The target is a membrane-bound inhibitor of c-type lysozyme from Rhodocyclales. Its site spans several strands and adjoining loops, mixing nonpolar and charged side chains with glycines.

Target sequence: MTARTLAFPALLIAAFLAGCAQTPPAARPVAYACDAGKGFSVIYHPWGDAAIDIDGMRFGLMKEATDDSGERYGCGALTLWRHGNTARVDMQGAGMYENCRARE

The starting design is a helical minibinder of 91 residues: QSAREQFMNNAFVKTFLGYYVNRRKKSGKKVDKKLLKKLKKIEKLLKKPKYVKEVEEMKKVYEEVVENPELFEEKSEKLLKKLDKLVKKEQ

The predicted pose of the binder on its target:
Amino acid sequence: MTARTLAFPALLIAAFLAGCAQTPPAARPVAYACDAGKGFSVIYHPWGDAAIDIDGMRFGLMKEATDDSGERYGCGALTLWRHGNTARVDMQGAGMYENCRARE
Amino acid sequence: QSAREQFMNNAFVKTFLGYYVNRRKKSGKKVDKKLLKKLKKIEKLLKKPKYVKEVEEMKKVYEEVVENPELFEEKSEKLLKKLDKLVKKEQ
Repeated sequence: MTARTLAFPALLIAAFLAGCAQTPPAARPVAYACDAGKGFSVIYHPWGDAAIDIDGMRFGLMKEATDDSGERYGCGALTLWRHGNTARVDMQGAGMYENCRARE
Repeated sequence: QSAREQFMNNAFVKTFLGYYVNRRKKSGKKVDKKLLKKLKKIEKLLKKPKYVKEVEEMKKVYEEVVENPELFEEKSEKLLKKLDKLVKKEQ
């Protein structure tokens, strides 16, 4: 019994598993820190939607505009303004998230 | 805490319905007054505390269709059809 040479079959199996198990990288959430200790995170999808997590709830937003002042995402009661590494969030009838800065 | 949760759920429902309308517009699908009236009745229905489970179902659908846009029409239309039946039951 050759216990030491079993490594080469494992290498072949690992190569196949790596090819089969590989999925496309998912978008990473962007965490924002805002005034008054508030924060939220956002996933910006390449197809123009965004998913924002605020107060334990997840909202889907659609990109509404892109110009020199940044990008606006919104749907219904919630608007996210993004400019570079900064952001703000307006929620109708709820608290606003001001002076938000991305981490990483 | 309960009042804050209701406020957030109402904002969530309004945002999902807005997302649905915006997606239909971008797809070239009809958004007429009849549809908007139906959605308004659904929004009003889901403000009632007895429908909290339906709001949770909507949250799961919303998360799914935002992450998987090819599922939008199937999942959102099925949900809205179910909710419209509940609206008609309450009339």

All structures and effects on binding are computed, not measured.

Problem: What does N22R do in binder helix 1?

Solution: Predicted binding is greatly improved, and this design becomes the running best. Asn22 only grazes the target, whereas Arg22 lies against target Met62, forms a salt bridge with Glu64 and hydrogen-bonds to the Gly74 backbone. Its reach and charge probably outweigh the contacts lost by binder helix 3.

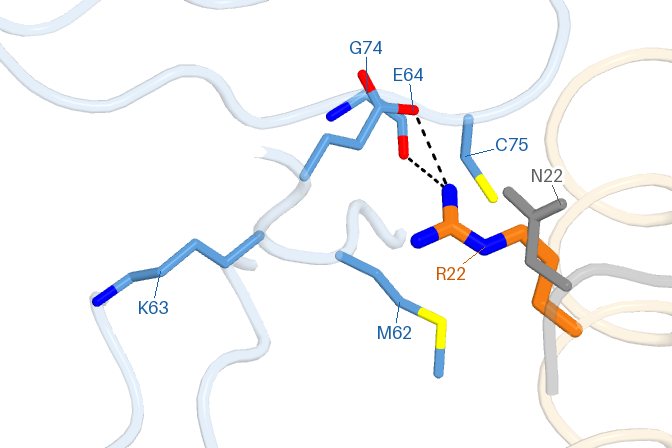
N22R, old side chain gray and new orange, with target Met62, Glu64 and Gly74 in blue. Throughout, dashed lines are the polar contacts of just the one model drawn; the description keeps to bonds found in a majority of the models.

Problem: How do F12W and Y62L fare together?

Solution: They are predicted to be strongly deleterious. Binder Phe12 and Tyr62 together cover the target strand from Met57 to Gly60. The variant cannot be placed reliably, so contacts offer no explanation.

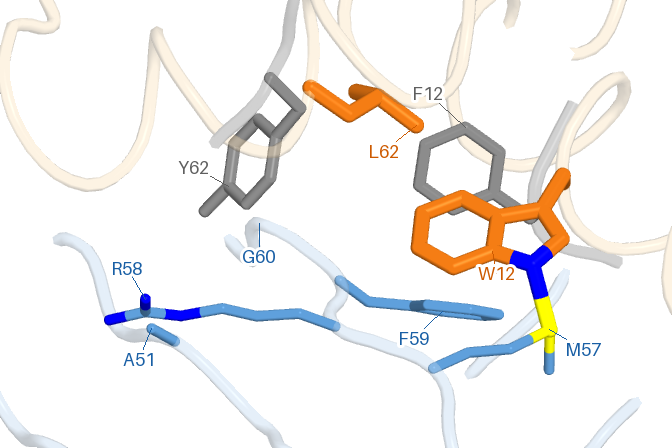
F12W and Y62L beside target Met57, Arg58, Phe59 and Gly60.

Problem: What follows from T15S with E77A?

Solution: Predicted binding is sharply reduced. In helix 1, Ser15 still touches target Phe59 and Cys75 but loses threonine's hydrogen bonds to the Cys75 and Ala77 backbones. Threonine's methyl may orient its hydroxyl, although binder position 77, off the interface, could also contribute.

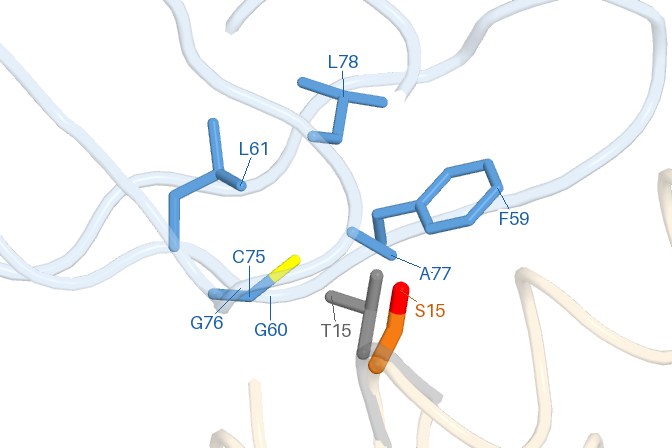
T15S near target Phe59, Cys75 and Ala77.

Problem: What happens with N9W and R22L?

Solution: The design underperforms badly in silico. Binder position 9 only brushes target Met57 either way. Leu22 touches target Cys75 but cannot make arginine's bonds to Glu64 and Gly74, plausibly the larger cost.

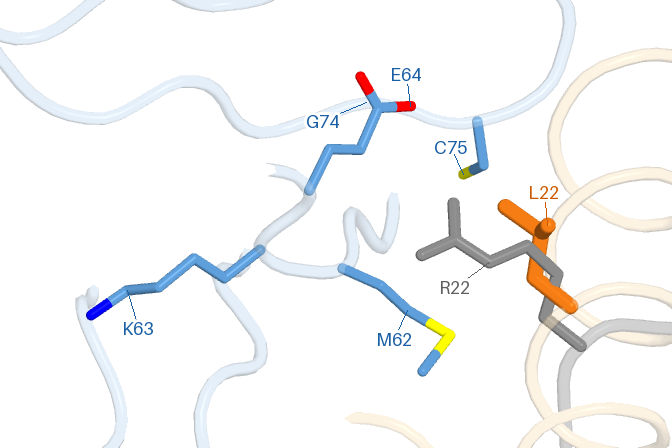
R22L near target Glu64, Gly74 and Cys75.

Problem: What is the effect of G18D in helix 1?

Solution: It is computed to be unfavorable. Gly18 hardly meets the target, while Asp18 contacts target Cys75 and hydrogen-bonds to the Gly76 backbone. Contacts lost by binder Phe7, Met8 and Phe12 may offset that gain.

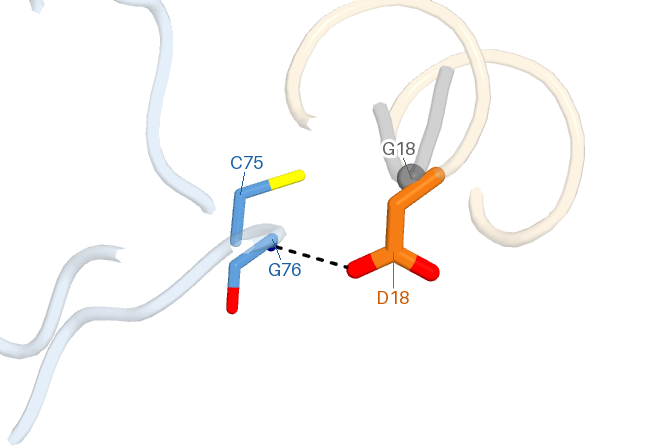
G18D beside target Cys75 and Gly76.

Problem: How about A11L with P69K?

Solution: The pair is predicted to destabilize the complex greatly. In helix 1, Leu11 adds target Phe59 and Ala77 to alanine's Met91 contact, but binder Thr15 loses a hydrogen bond, suggesting crowding. In helix 4, position 69 touches target Trp47 either way, though losing proline may matter too.

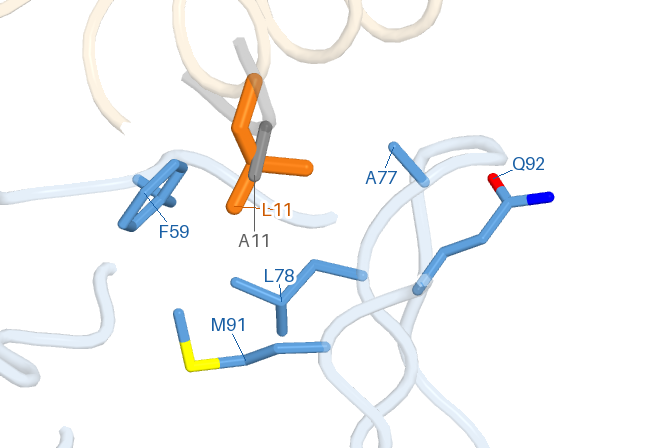
A11L among target Phe59, Ala77 and Met91.

Problem: What if G18D comes with Y62Q?

Solution: The combination is predicted to be beneficial, and both substitutions join the running best. Asp18 again bonds to target Gly76. In helix 3, Tyr62 spans target Arg58 to Gly60, whereas Gln62 keeps only Arg58. Since G18D alone underperforms, Y62Q evidently helps in this background, though the contacts do not show why.

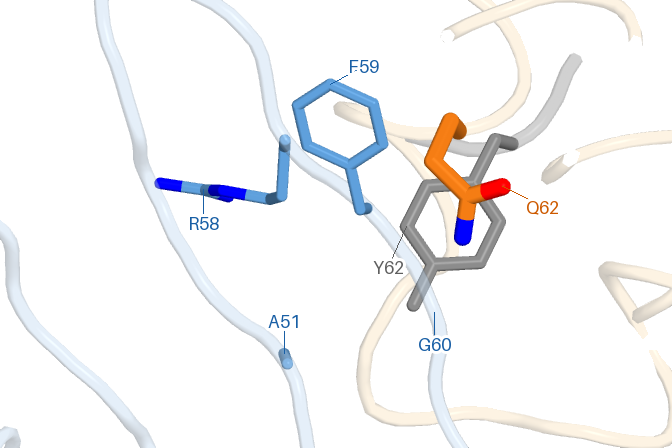
Y62Q beside target Arg58, Phe59 and Gly60.

Problem: How does Y19W in helix 1 compare?

Solution: It is computed to be highly unfavorable. Trp19 retains target Gly60, Met62 and Cys75 but loses Leu61 and the hydrogen bond to Asp49. Tyrosine's smaller ring and hydroxyl appear better suited here.

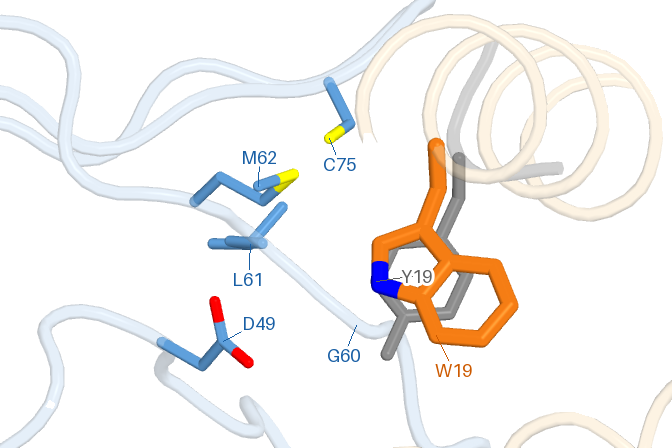
Y19W with target Asp49, Leu61 and Met62.

Problem: What does D18L do?

Solution: Predicted binding is much reduced. Leu18 only skims target Cys75 and Gly76, without aspartate's hydrogen bond, and binder Lys14 and Arg22 lose contacts nearby. Aspartate may help seat the helix against this loop.

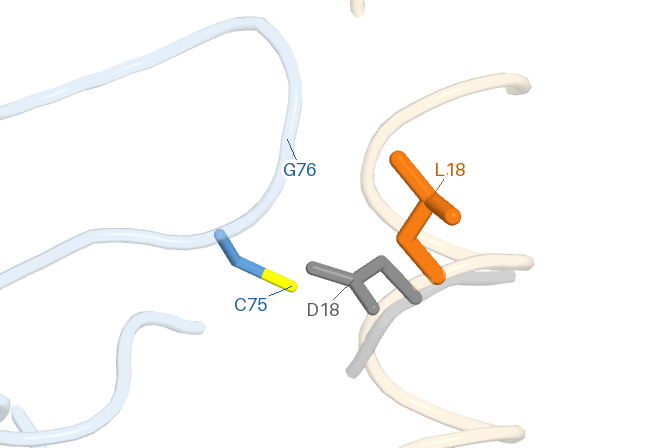
D18L beside target Cys75 and Gly76.

Problem: What comes of M8Y with D18Y?

Solution: They are predicted to be severely deleterious. Binder Met8 nestles among target Asp55, Met57 and Met91, and binder Asp18 against the target's Gly76 loop. Rigid rings may not fit, but no dependable structure is available to check.

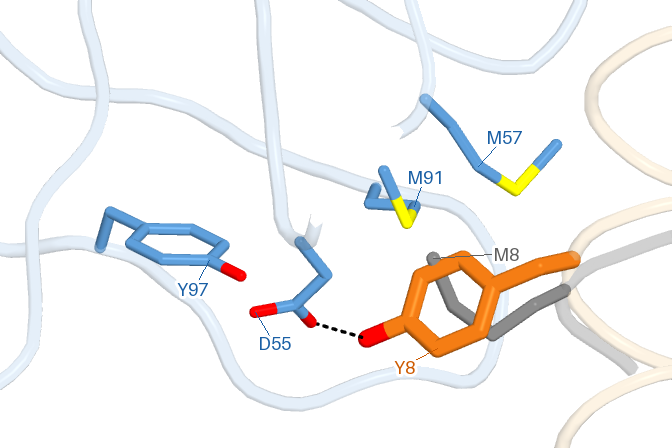
M8Y among target Asp55, Met57 and Met91.

Problem: And D18K with R22F?

Solution: This design underperforms by a wide margin in silico. Lys18 still touches target Gly76, and binder Phe22 target Met62, but both hydrogen bonds to the target backbone and the Glu64 salt bridge vanish. Those polar losses are a likely cause.

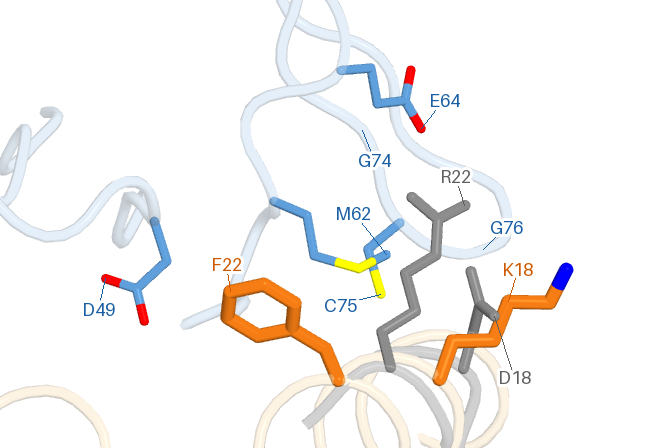
D18K and R22F near target Met62, Glu64, Gly74 and Gly76.

Problem: Where do F7V and F72N leave the design?

Solution: It outperforms in silico and becomes the running best. In helix 1, Val7 keeps phenylalanine's contacts with target Gly93 and Ala94 but not Met91, while binder position 72 stays off the interface. Binder Glu67 gains a salt bridge to target Arg58 as binder Gln62 loosens there. Neither substitution can be credited alone.

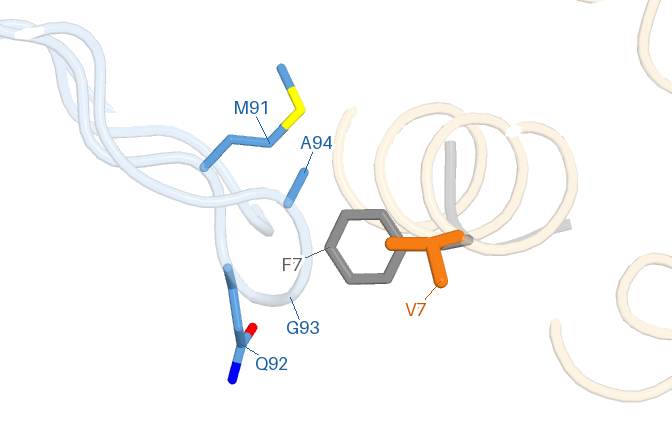
F7V near target Met91, Gly93 and Ala94.

Problem: What does E67F change in helix 3?

Solution: Predicted binding is essentially unchanged, so the running best stays. Phe67 trades the salt bridge with target Arg58 for packing against Ile43, His45 and Arg58, apparently an even exchange.

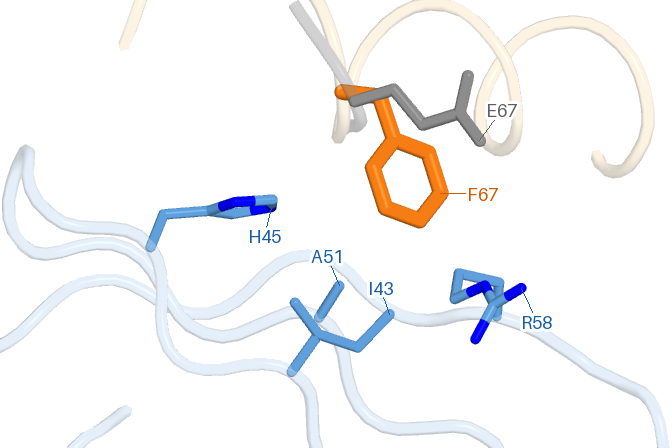
E67F with target Ile43, His45 and Arg58.

Problem: How do F12I and Q62M perform?

Solution: They are predicted to destabilize the complex. Ile12 meets target Met57 and Phe59 as phenylalanine does, and binder position 62 remains marginal. These similar contacts leave the decline unexplained.

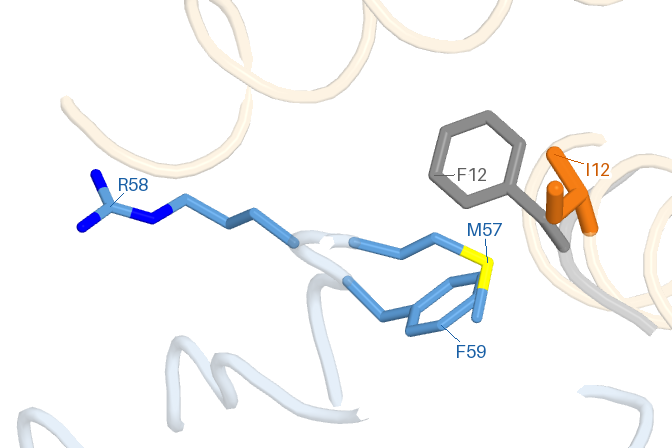
F12I beside target Met57 and Phe59.

Problem: What about K59R in helix 3?

Solution: It is predicted to be neutral and is not kept. Arg59 retains lysine's contact with target Met57 and adds a hydrogen bond to the Gly56 backbone. Binder Phe12 loses target Met57, perhaps cancelling the gain.

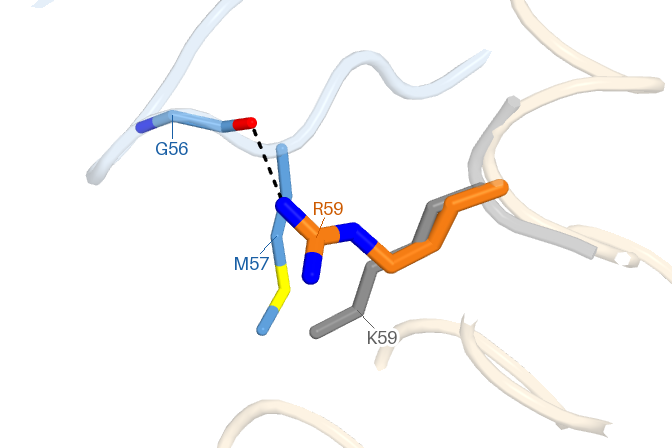
K59R near target Gly56 and Met57.

Problem: What results from S27N with L79F?

Solution: Predicted binding is about unchanged, and neither is carried forward. These positions, in helices 1 and 4, have no lasting target contact before or after.

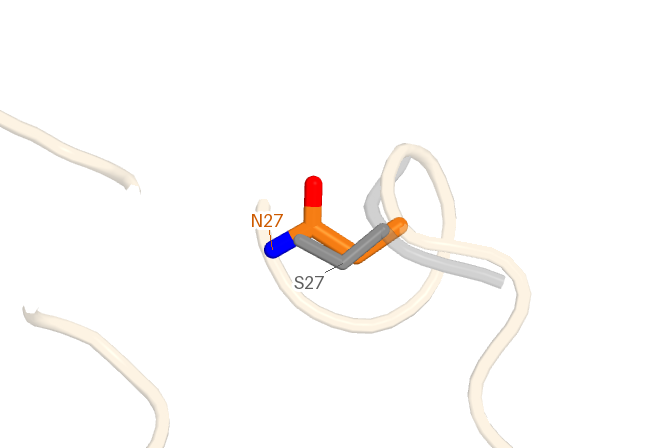
S27N, with no target residue close enough to draw.

Problem: How does the complex respond to M8N and R23M?

Solution: The pair is computed to be unfavorable. Of methionine's three target partners, Asn8 keeps only Met57. Further along helix 1, Met23 retains target Met62 but loses arginine's salt bridge to Asp49, which also parts from binder Tyr19. Either substitution could be responsible.

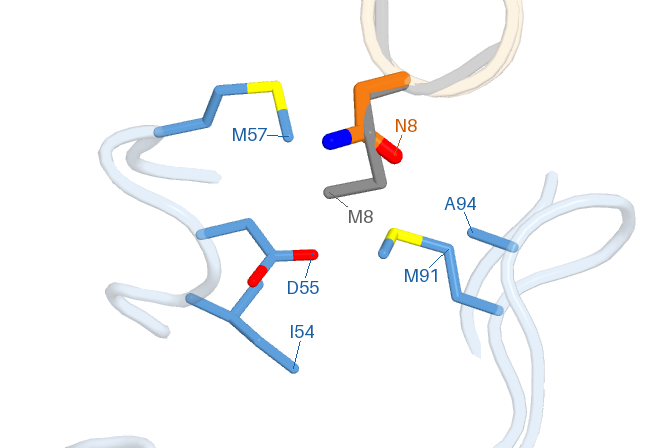
M8N among target Asp55, Met57 and Met91.

Problem: What do R4Y and E67M do together?

Solution: They are predicted to be neutral and are not retained. In helix 1, Tyr4 replaces a salt bridge to target Asp55 with a hydrogen bond. Binder Met67 swaps glutamate's salt bridge for packing against target Ile43, His45 and Arg58. The new contacts may compensate for the old.

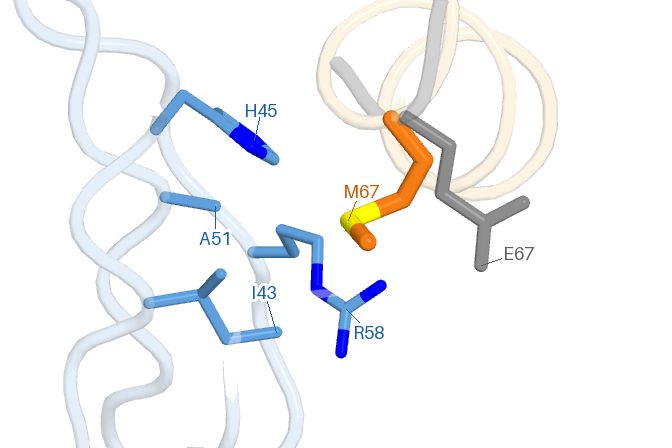
E67M with target Ile43, His45 and Arg58.

The best design overall carries F7V, G18D, N22R, Y62Q and F72N, and far outperforms the start in silico.

Its sequence is: QSAREQVMNNAFVKTFLDYYVRRRKKSGKKVDKKLLKKLKKIEKLLKKPKYVKEVEEMKKVQEEVVENPELNEEKSEKLLKKLDKLVKKEQ

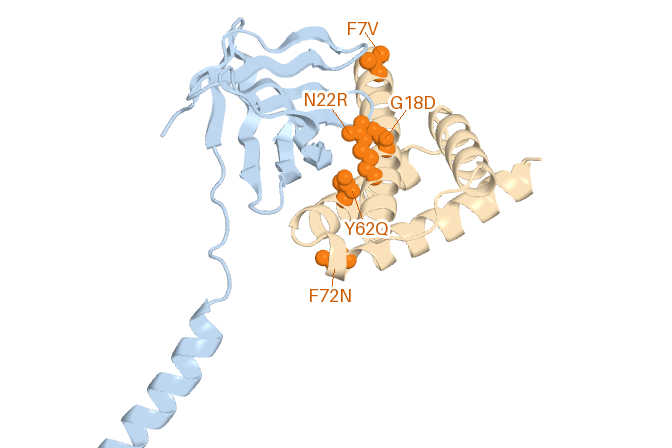
The final complex, target pale blue and binder pale orange, with side chains that differ from the start as orange spheres.

The predictions favor an interface carried by binder helix 1, with polar side chains placed to meet the target's acids and exposed backbone. Binder Arg22 reaches target Glu64 and Gly74, and binder Tyr19 and Arg23 engage target Asp49. Binder Thr15 and Asp18 bond to the target backbone from Cys75 to Ala77, although aspartate is favored alongside binder Gln62 and not Tyr62. Binder Met8 and Phe12 supply nonpolar cover for target Met57, Phe59 and Met91, with a small alanine at binder position 11. The evidence for positions 8, 11, 12, 15 and 23 comes only from paired substitutions.

Toward the edges, the predictions allow more choice: binder position 67 accepts an acid or a sizeable hydrophobic residue, 59 either lysine or arginine, and 4 and 7 appear adaptable. They disfavor replacing the polar anchors at 18 and 22 with hydrophobic side chains, putting tryptophan at 19 and, more tentatively, adding bulk at 8, 11 or 12.